# Designing a minibinder against a streptococcal DUF1795 protein

The target was a DUF1795 domain-containing protein from Streptococcus.

Target sequence: MMIKKFPSEAFPMFPSVKLEAEEDWLDWNLPGSILSLKKPKENAFTPNFLINIRTVAHNYDYDVYTAELKDYTEKLEGIKHLTNELQEVNGYQWKVEEYAYIDELSGPLAQFLAATFVESGNVKFMINFTGTVSLKEQAQNKDYLEIQNMFRSVKINA

Starting binder: MEELSWIEVYEFAKETLGYEGDPEEFLKAVKEVKEEYEKKGIRLTKLAAVLAVVAVEKAEEEKR

This is the structural model for those sequences.
Amino acid sequence: MMIKKFPSEAFPMFPSVKLEAEEDWLDWNLPGSILSLKKPKENAFTPNFLINIRTVAHNYDYDVYTAELKDYTEKLEGIKHLTNELQEVNGYQWKVEEYAYIDELSGPLAQFLAATFVESGNVKFMINFTGTVSLKEQAQNKDYLEIQNMFRSVKINA
Amino acid sequence: MEELSWIEVYEFAKETLGYEGDPEEFLKAVKEVKEEYEKKGIRLTKLAAVLAVVAVEKAEEEKR
């Protein structure tokens, strides 16, 4: 008879993430997301920034991530890809993607995506950031820059 | 996933974002805004630079 527990030596804990945000980015209670922020707007799309941490297989890499993202984005109406590159931010290599598409309810949206991998114990994690703004709202150009500033401020403790 | 060419980025700015300059003005403006932010230590992504260019143009139109 053997005691099995979580946390364990093989899976000790999730990596921690912190970032700096302007005060008007509020916590958003979004099921399935680890850290969700929104910037409420009067009568306009609500810009948002989602941080997710999930376990992945050890052979899950940028190519697998890119293939899954391609499958998702090909379904989006009016998809336009602007950026697909690797960036180094605060000691981690991030796959950065930017695209725009037409949402049925919200109209034209832009998304900023960034993903990296970290290991802790015997577990591989993907840390994934998703920022969304409306392209109908010129004021949200500033919100897009704030999303990227939040990303650049990221600190990971694995 | 295939990134837009710069002419396609211009068409996107024109058709989706309401940019009214010509392609040469657009590309010059994108280059200039990226250089301005790099002086501040900020590397703009392509889409961030495009959005900044459109915002400046709209502000200039409102002054007229």

All structures and changes in binding described here were predicted by computation, and none was measured.

## Helix 1 and the loop before helix 3

The first design combined V9I, T16R, R43K and L44A, and its predicted affinity came out far behind that of the starting binder. Originally, T16 lay against the target's L135, R43 formed a salt bridge with target E85, and V9 and L44 grazed target L82 and L145, respectively. The variant could not be placed reliably on the target, so the loss could not be traced to any one substitution.

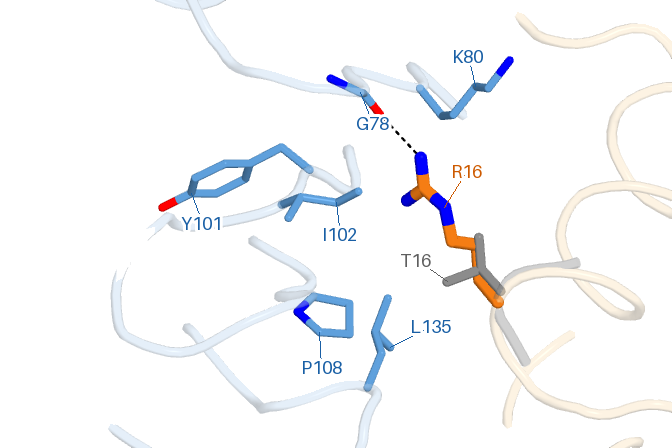
Close-up of T16R near target K80, P108 and L135, with the old side chain gray, the new one orange and target residues blue. Throughout, dashed lines are the polar contacts of just the one model drawn; a bond that most other predictions lack is treated as absent in the text.

The predicted effect of T45I on binding was a large reduction. In the loop before helix 3, T45 had hydrogen-bonded to the target's E98 and Q148. Isoleucine still rested against both and reached target F112, but it had no hydroxyl to offer them. Although neighboring backbone groups gained bonds to E98, this polar spot apparently suited a polar side chain better.

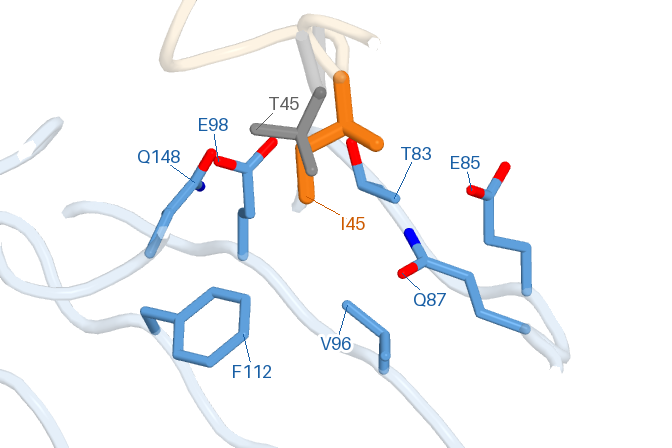
Close-up of T45I with target E98, F112 and Q148.

A55D, in helix 3, was predicted to be favorable for binding, and this design became the current lead. Alanine had only brushed the target's Q138 and N141, whereas aspartate hydrogen-bonded to both. A carboxylate readily accepts hydrogen bonds from side-chain amides, which probably explained the gain.

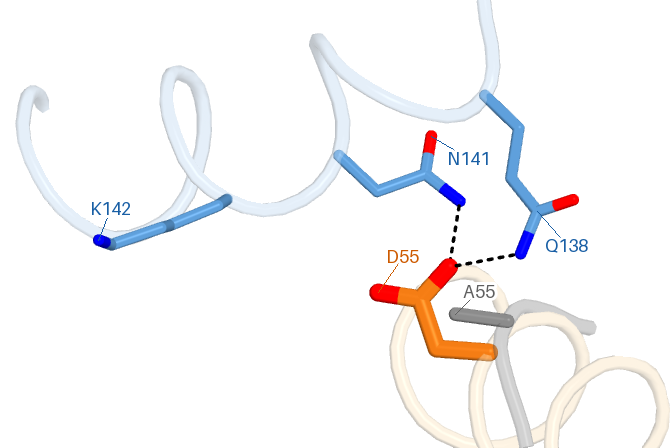
Close-up of A55D with target Q138, N141 and K142.

Together, E3A and T45S decreased the modelled affinity relative to the new lead. E3, near the binder's N-terminus, had lain along target L82, T83 and N84 and bonded to the N84 backbone, but alanine hardly reached that strand. Serine kept the hydrogen bonds to target E98 and Q148 while losing threonine's snug fit against E98, and the binder's R43 lost its salt bridge. Either shortened side chain could have been responsible.

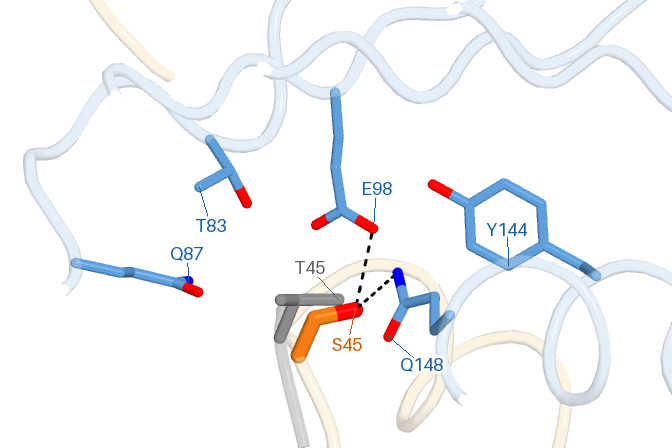
Close-up of T45S with target E98, Y144 and Q148.

F12Y looked like a large step backward in the prediction. F12 projected from helix 1 into a hydrophobic patch formed by the target's L82, A100 and L135. Tyrosine kept A100 and L135 but exchanged L82 for K80, and the binder's T16 slipped off L135. The added hydroxyl found no hydrogen-bond partner on the target and may have been hard to accommodate among nonpolar groups.

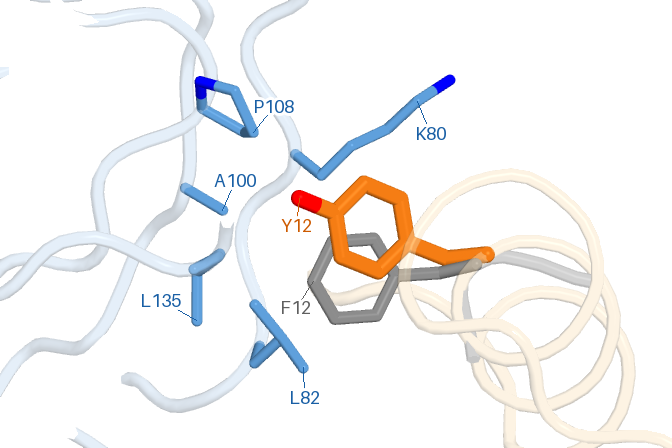
Close-up of F12Y with target K80, L82, A100 and L135.

## The N-terminal loop and helix 3

The pair L4E and L51M amounted to a major downgrade in predicted binding. L4 had leaned on target K80 and made a backbone-to-backbone hydrogen bond with target H81. Glutamate kept neither contact, despite the nearby positive charge, and the binder's M1 and E3 also lost some of their hold. Methionine preserved the contacts of L51 with target N141 and Y144, so the loosened N-terminal loop was the likelier cause.

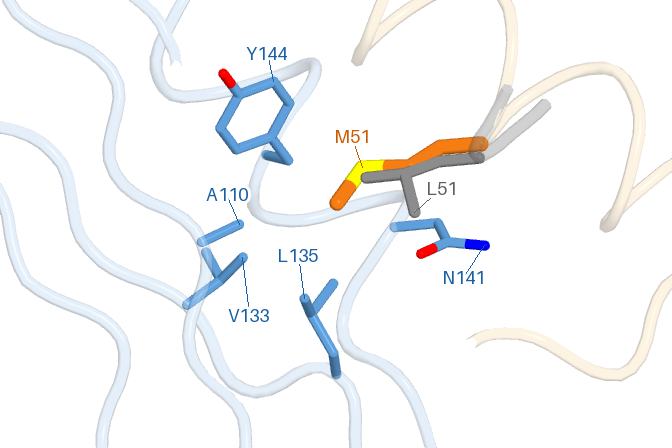
Close-up of L51M with target L135, N141 and Y144.

With A48E and A52V, both in helix 3, the computed affinity came out ahead of the current lead. A48 had touched only Y144 on the target, while glutamate stretched along Y144, L145 and Q148 and formed a salt bridge with R152. Valine added a hydrophobic contact with target L145 that alanine had lacked. The binder's R43 traded its bridge to target E85 for a backbone bond to R152, and T45 let go of Q148. Both substitutions were carried forward, their separate contributions unresolved.

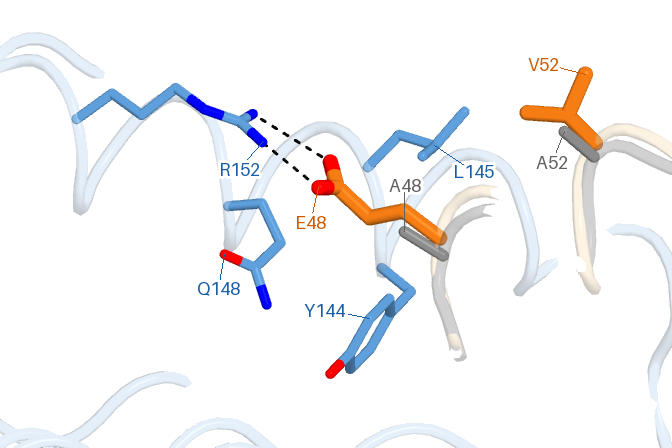
Close-up of A48E and A52V with target Y144, L145, Q148 and R152.

The joint effect of V9A, A29S, E48G and D55A was a steep reduction in modelled binding. Glycine gave up the salt bridge to target R152, A55 lost the hydrogen bonds to target Q138 and N141, and A9 no longer reached target L82. Position 29 stayed clear of the interface. Undoing A55D presumably contributed, though the other losses could have mattered as much.

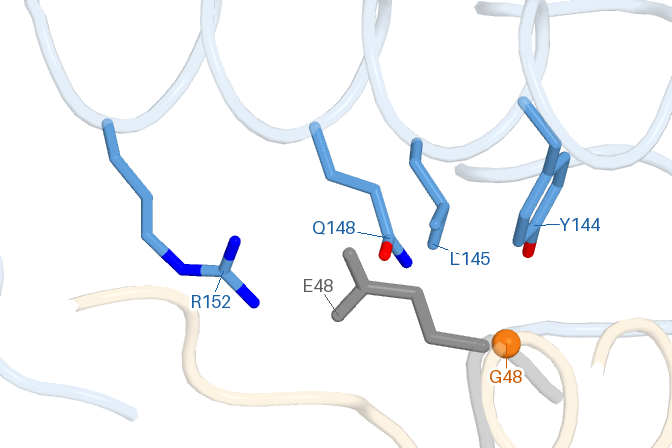
Close-up of E48G with target Y144, L145, Q148 and R152.

P23F was predicted to make essentially no difference to binding and was not kept. Neither proline nor phenylalanine at this helix 2 position made lasting contact with the target, so the aromatic ring had nothing there to engage.

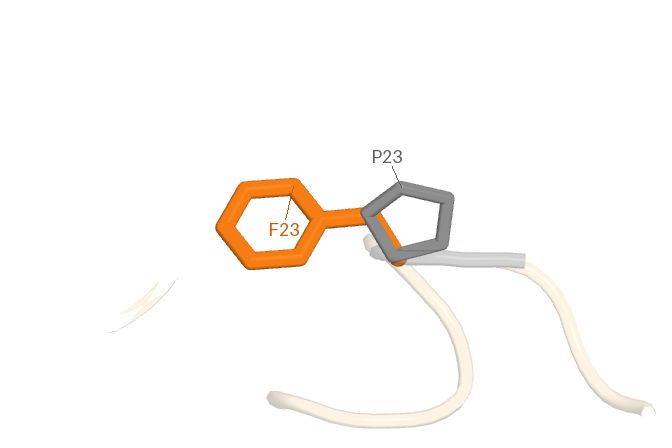
Close-up of P23F, with no target residue near enough to be drawn.

## Around the target's Y144 and R152

Made together, L44I, K46A, L47F and L51F sharply decreased the predicted affinity. F47 kept the neighbors of L47 and added target Y99, A100 and A110, while F51 added target L135. However, A46 lost the lysine's hydrogen bond to the backbone of target L82, and the binder's M1 and E3 lost contacts with that strand. Position 44 remained peripheral. The larger rings may have wedged the binder out of its best fit, and their extra contacts did not rescue the design.

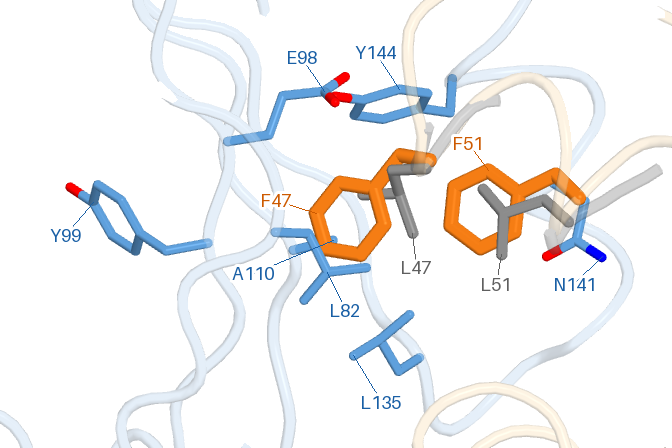
Close-up of L47F and L51F with target L82, E98, Y99, A110, L135, N141 and Y144.

The design with I42F and L44K looked much weaker than the current lead in the model. Both original loop residues had merely skimmed target R152. Phenylalanine settled against it, lysine stayed at its fringe, and the binder's L47 lost its close fit with target E98. Placing lysine near arginine could have been repulsive, but the contacts did not account for so large a drop.

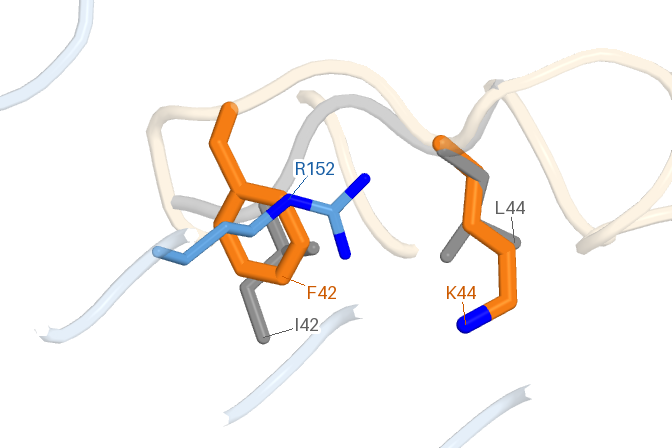
Close-up of I42F and L44K with target R152, the old binder laid onto the new pose.

L4E, L17W, L51T and K58S added up to a severe downgrade in expected binding. W17 added a hydrogen bond to the backbone of target L135, which leucine had simply rested against, and S58 hydrogen-bonded to target Q138, which lysine had lain alongside. The smaller T51 reached target L145 but left Y144. As before, E4 lost its hold on target K80 and H81, and the neighboring binder residues loosened. This repetition cast suspicion on L4E, although it was never tried alone.

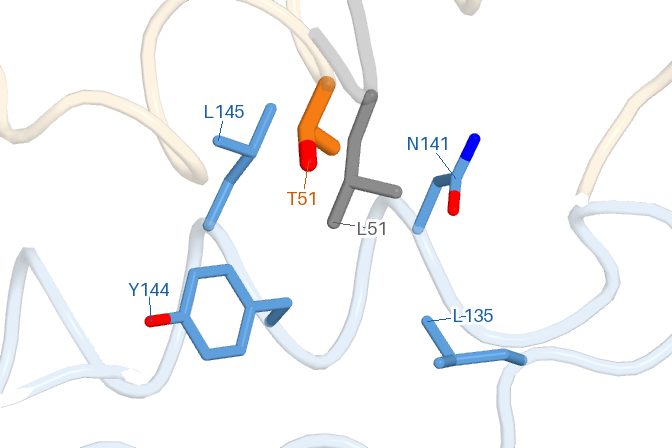
Close-up of L51T with target L135, N141, Y144 and L145.

## The target's H81 strand and the binder's outer surface

The predicted affinity of the design carrying E3V, K28Q, K31E and R64Q came out ahead, making it the current lead. V3 gave up glutamate's hydrogen bond to the backbone of target N84 but lay along the whole stretch from H81 to N84. Valine favors an extended backbone and may have fitted this strand well, where alanine had offered little surface. The remaining substitutions were outside the interface, but they removed positive charge and could have acted indirectly, so E3V could not take sole credit.

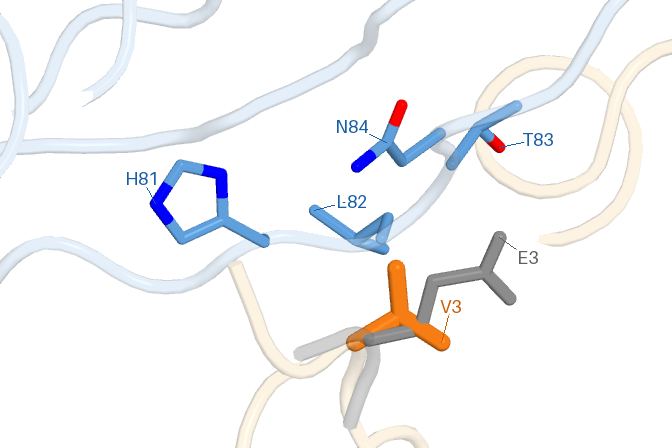
Close-up of E3V with target H81, L82, T83 and N84.

The computed effect of G21D was a large reduction in binding. Neither residue at this loop position engaged the target, yet the binder's M1 lost target E97, I42 lost target R152, and D55 lost its bond to target Q138. Glycine can adopt backbone angles that strain other residues, so the substitution may have disturbed the turn after helix 1.

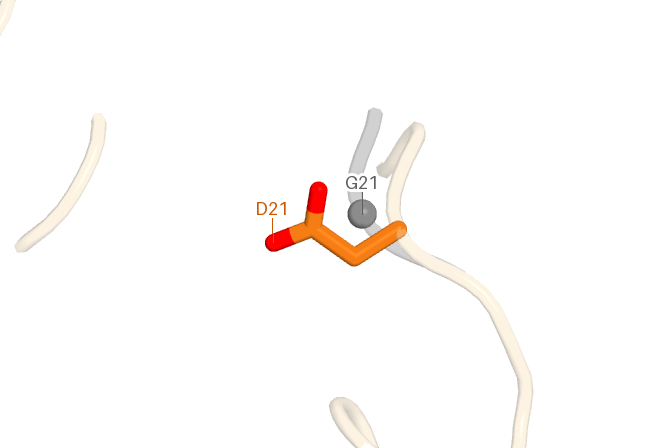
Close-up of G21D, the old binder laid onto the new pose, with no target residue near enough to be drawn.

## The two target surfaces and their margins

E48G on its own was predicted to be strongly unfavorable. The contacts with target Y144 and Q148 vanished along with the salt bridge to R152, the binder shifted position, and its M1, V3 and V9 lost contacts too. This suggested that E48 helped to orient the whole binder, although glycine could also have destabilized helix 3.

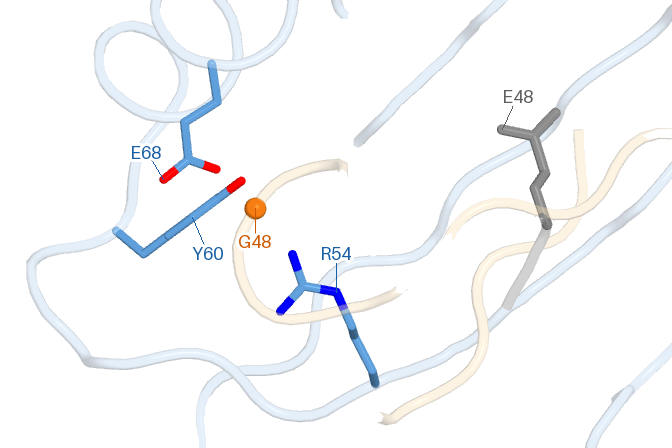
Close-up of E48G with target R54, Y60 and E68, the old binder laid onto the new pose.

The combination of F12E, T45R, L47K and D55S greatly decreased the modelled affinity. It put charges in place of F12, in the hydrophobic patch, and L47, beside target E98 and Y144. It also replaced T45 and D55, the hydrogen-bond partners of target E98, Q138 and N141. No dependable arrangement of the complex emerged, so the individual effects remained unknown.

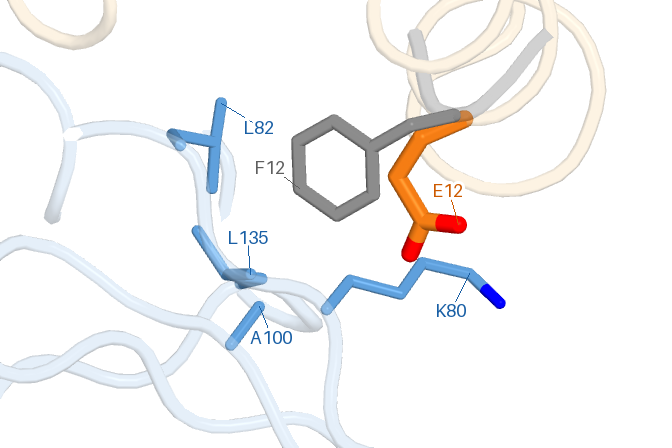
Close-up of F12E with target K80, L82, A100 and L135, the variant laid onto the earlier design's pose.

F12L looked like a substantial setback for predicted binding. Phenylalanine had spanned target K80, L82, A100 and L135, whereas leucine reached only L82. Hydrophobicity alone was evidently insufficient. Taken with the tyrosine result, this suggested that the patch called for a broad, flat and wholly nonpolar side chain.

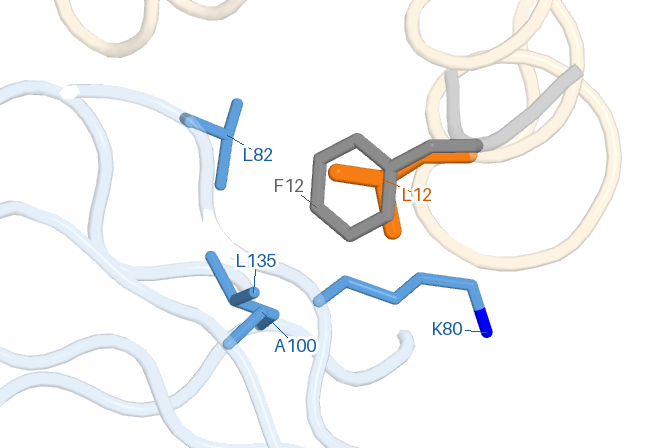
Close-up of F12L with target K80, L82, A100 and L135.

M1G with I42V amounted to a neutral change in predicted binding, and the current lead was retained. G1 lost most of methionine's contact with target K70, H81 and E97, while V42 lay against target R152 as isoleucine had. The methionine's contacts therefore seemed to count for little, unless the two substitutions offset each other.

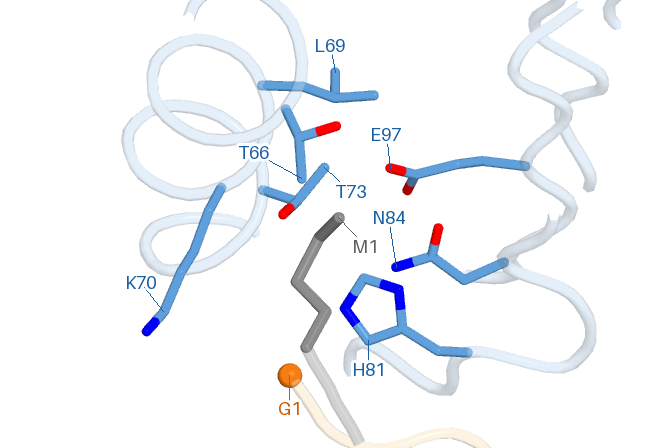
Close-up of M1G with target K70, H81 and E97.

## What the target asked of a binder

The best design carried E3V, K28Q, K31E, A48E, A52V, A55D and R64Q. It was predicted to bind far better than the starting binder, with a confidently modelled interface.

Final binder: MEVLSWIEVYEFAKETLGYEGDPEEFLQAVEEVKEEYEKKGIRLTKLEAVLVVVDVEKAEEEKQ

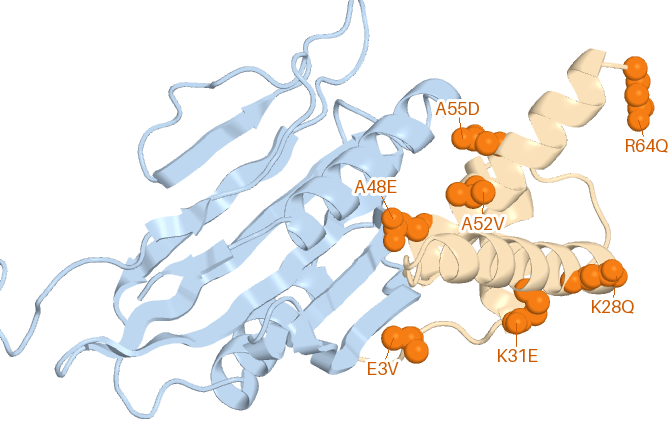
The final complex, with the target pale blue, the binder pale orange and side chains that differ from the start as orange spheres.

On the target's strands, the predictions favored phenylalanine at binder position 12, covering the patch around L82, A100 and L135, and threonine at 45, hydrogen-bonded to E98. With less certainty, because these positions changed only in combinations, they favored valine at 3, leucine at 4 and lysine at 46 along the target strand from K80 to N84.

On the target's helical face, they favored acidic side chains in helix 3, with E48 paired to target R152 and D55 bonded to target Q138 and N141. The best design placed moderately sized hydrophobic residues alongside these, with L47 and L51 against target Y144 and V52 against target L145.

The predictions argued against tyrosine or leucine at binder position 12, isoleucine at 45, glycine at 48 and aspartate in place of G21. Glutamate at 4 and aromatic rings at 47 and 51 were also suspect, while positions 1 and 23 appeared tolerant. Added contacts did not guarantee better predicted binding, particularly when the N-terminal loop loosened from the target's strand.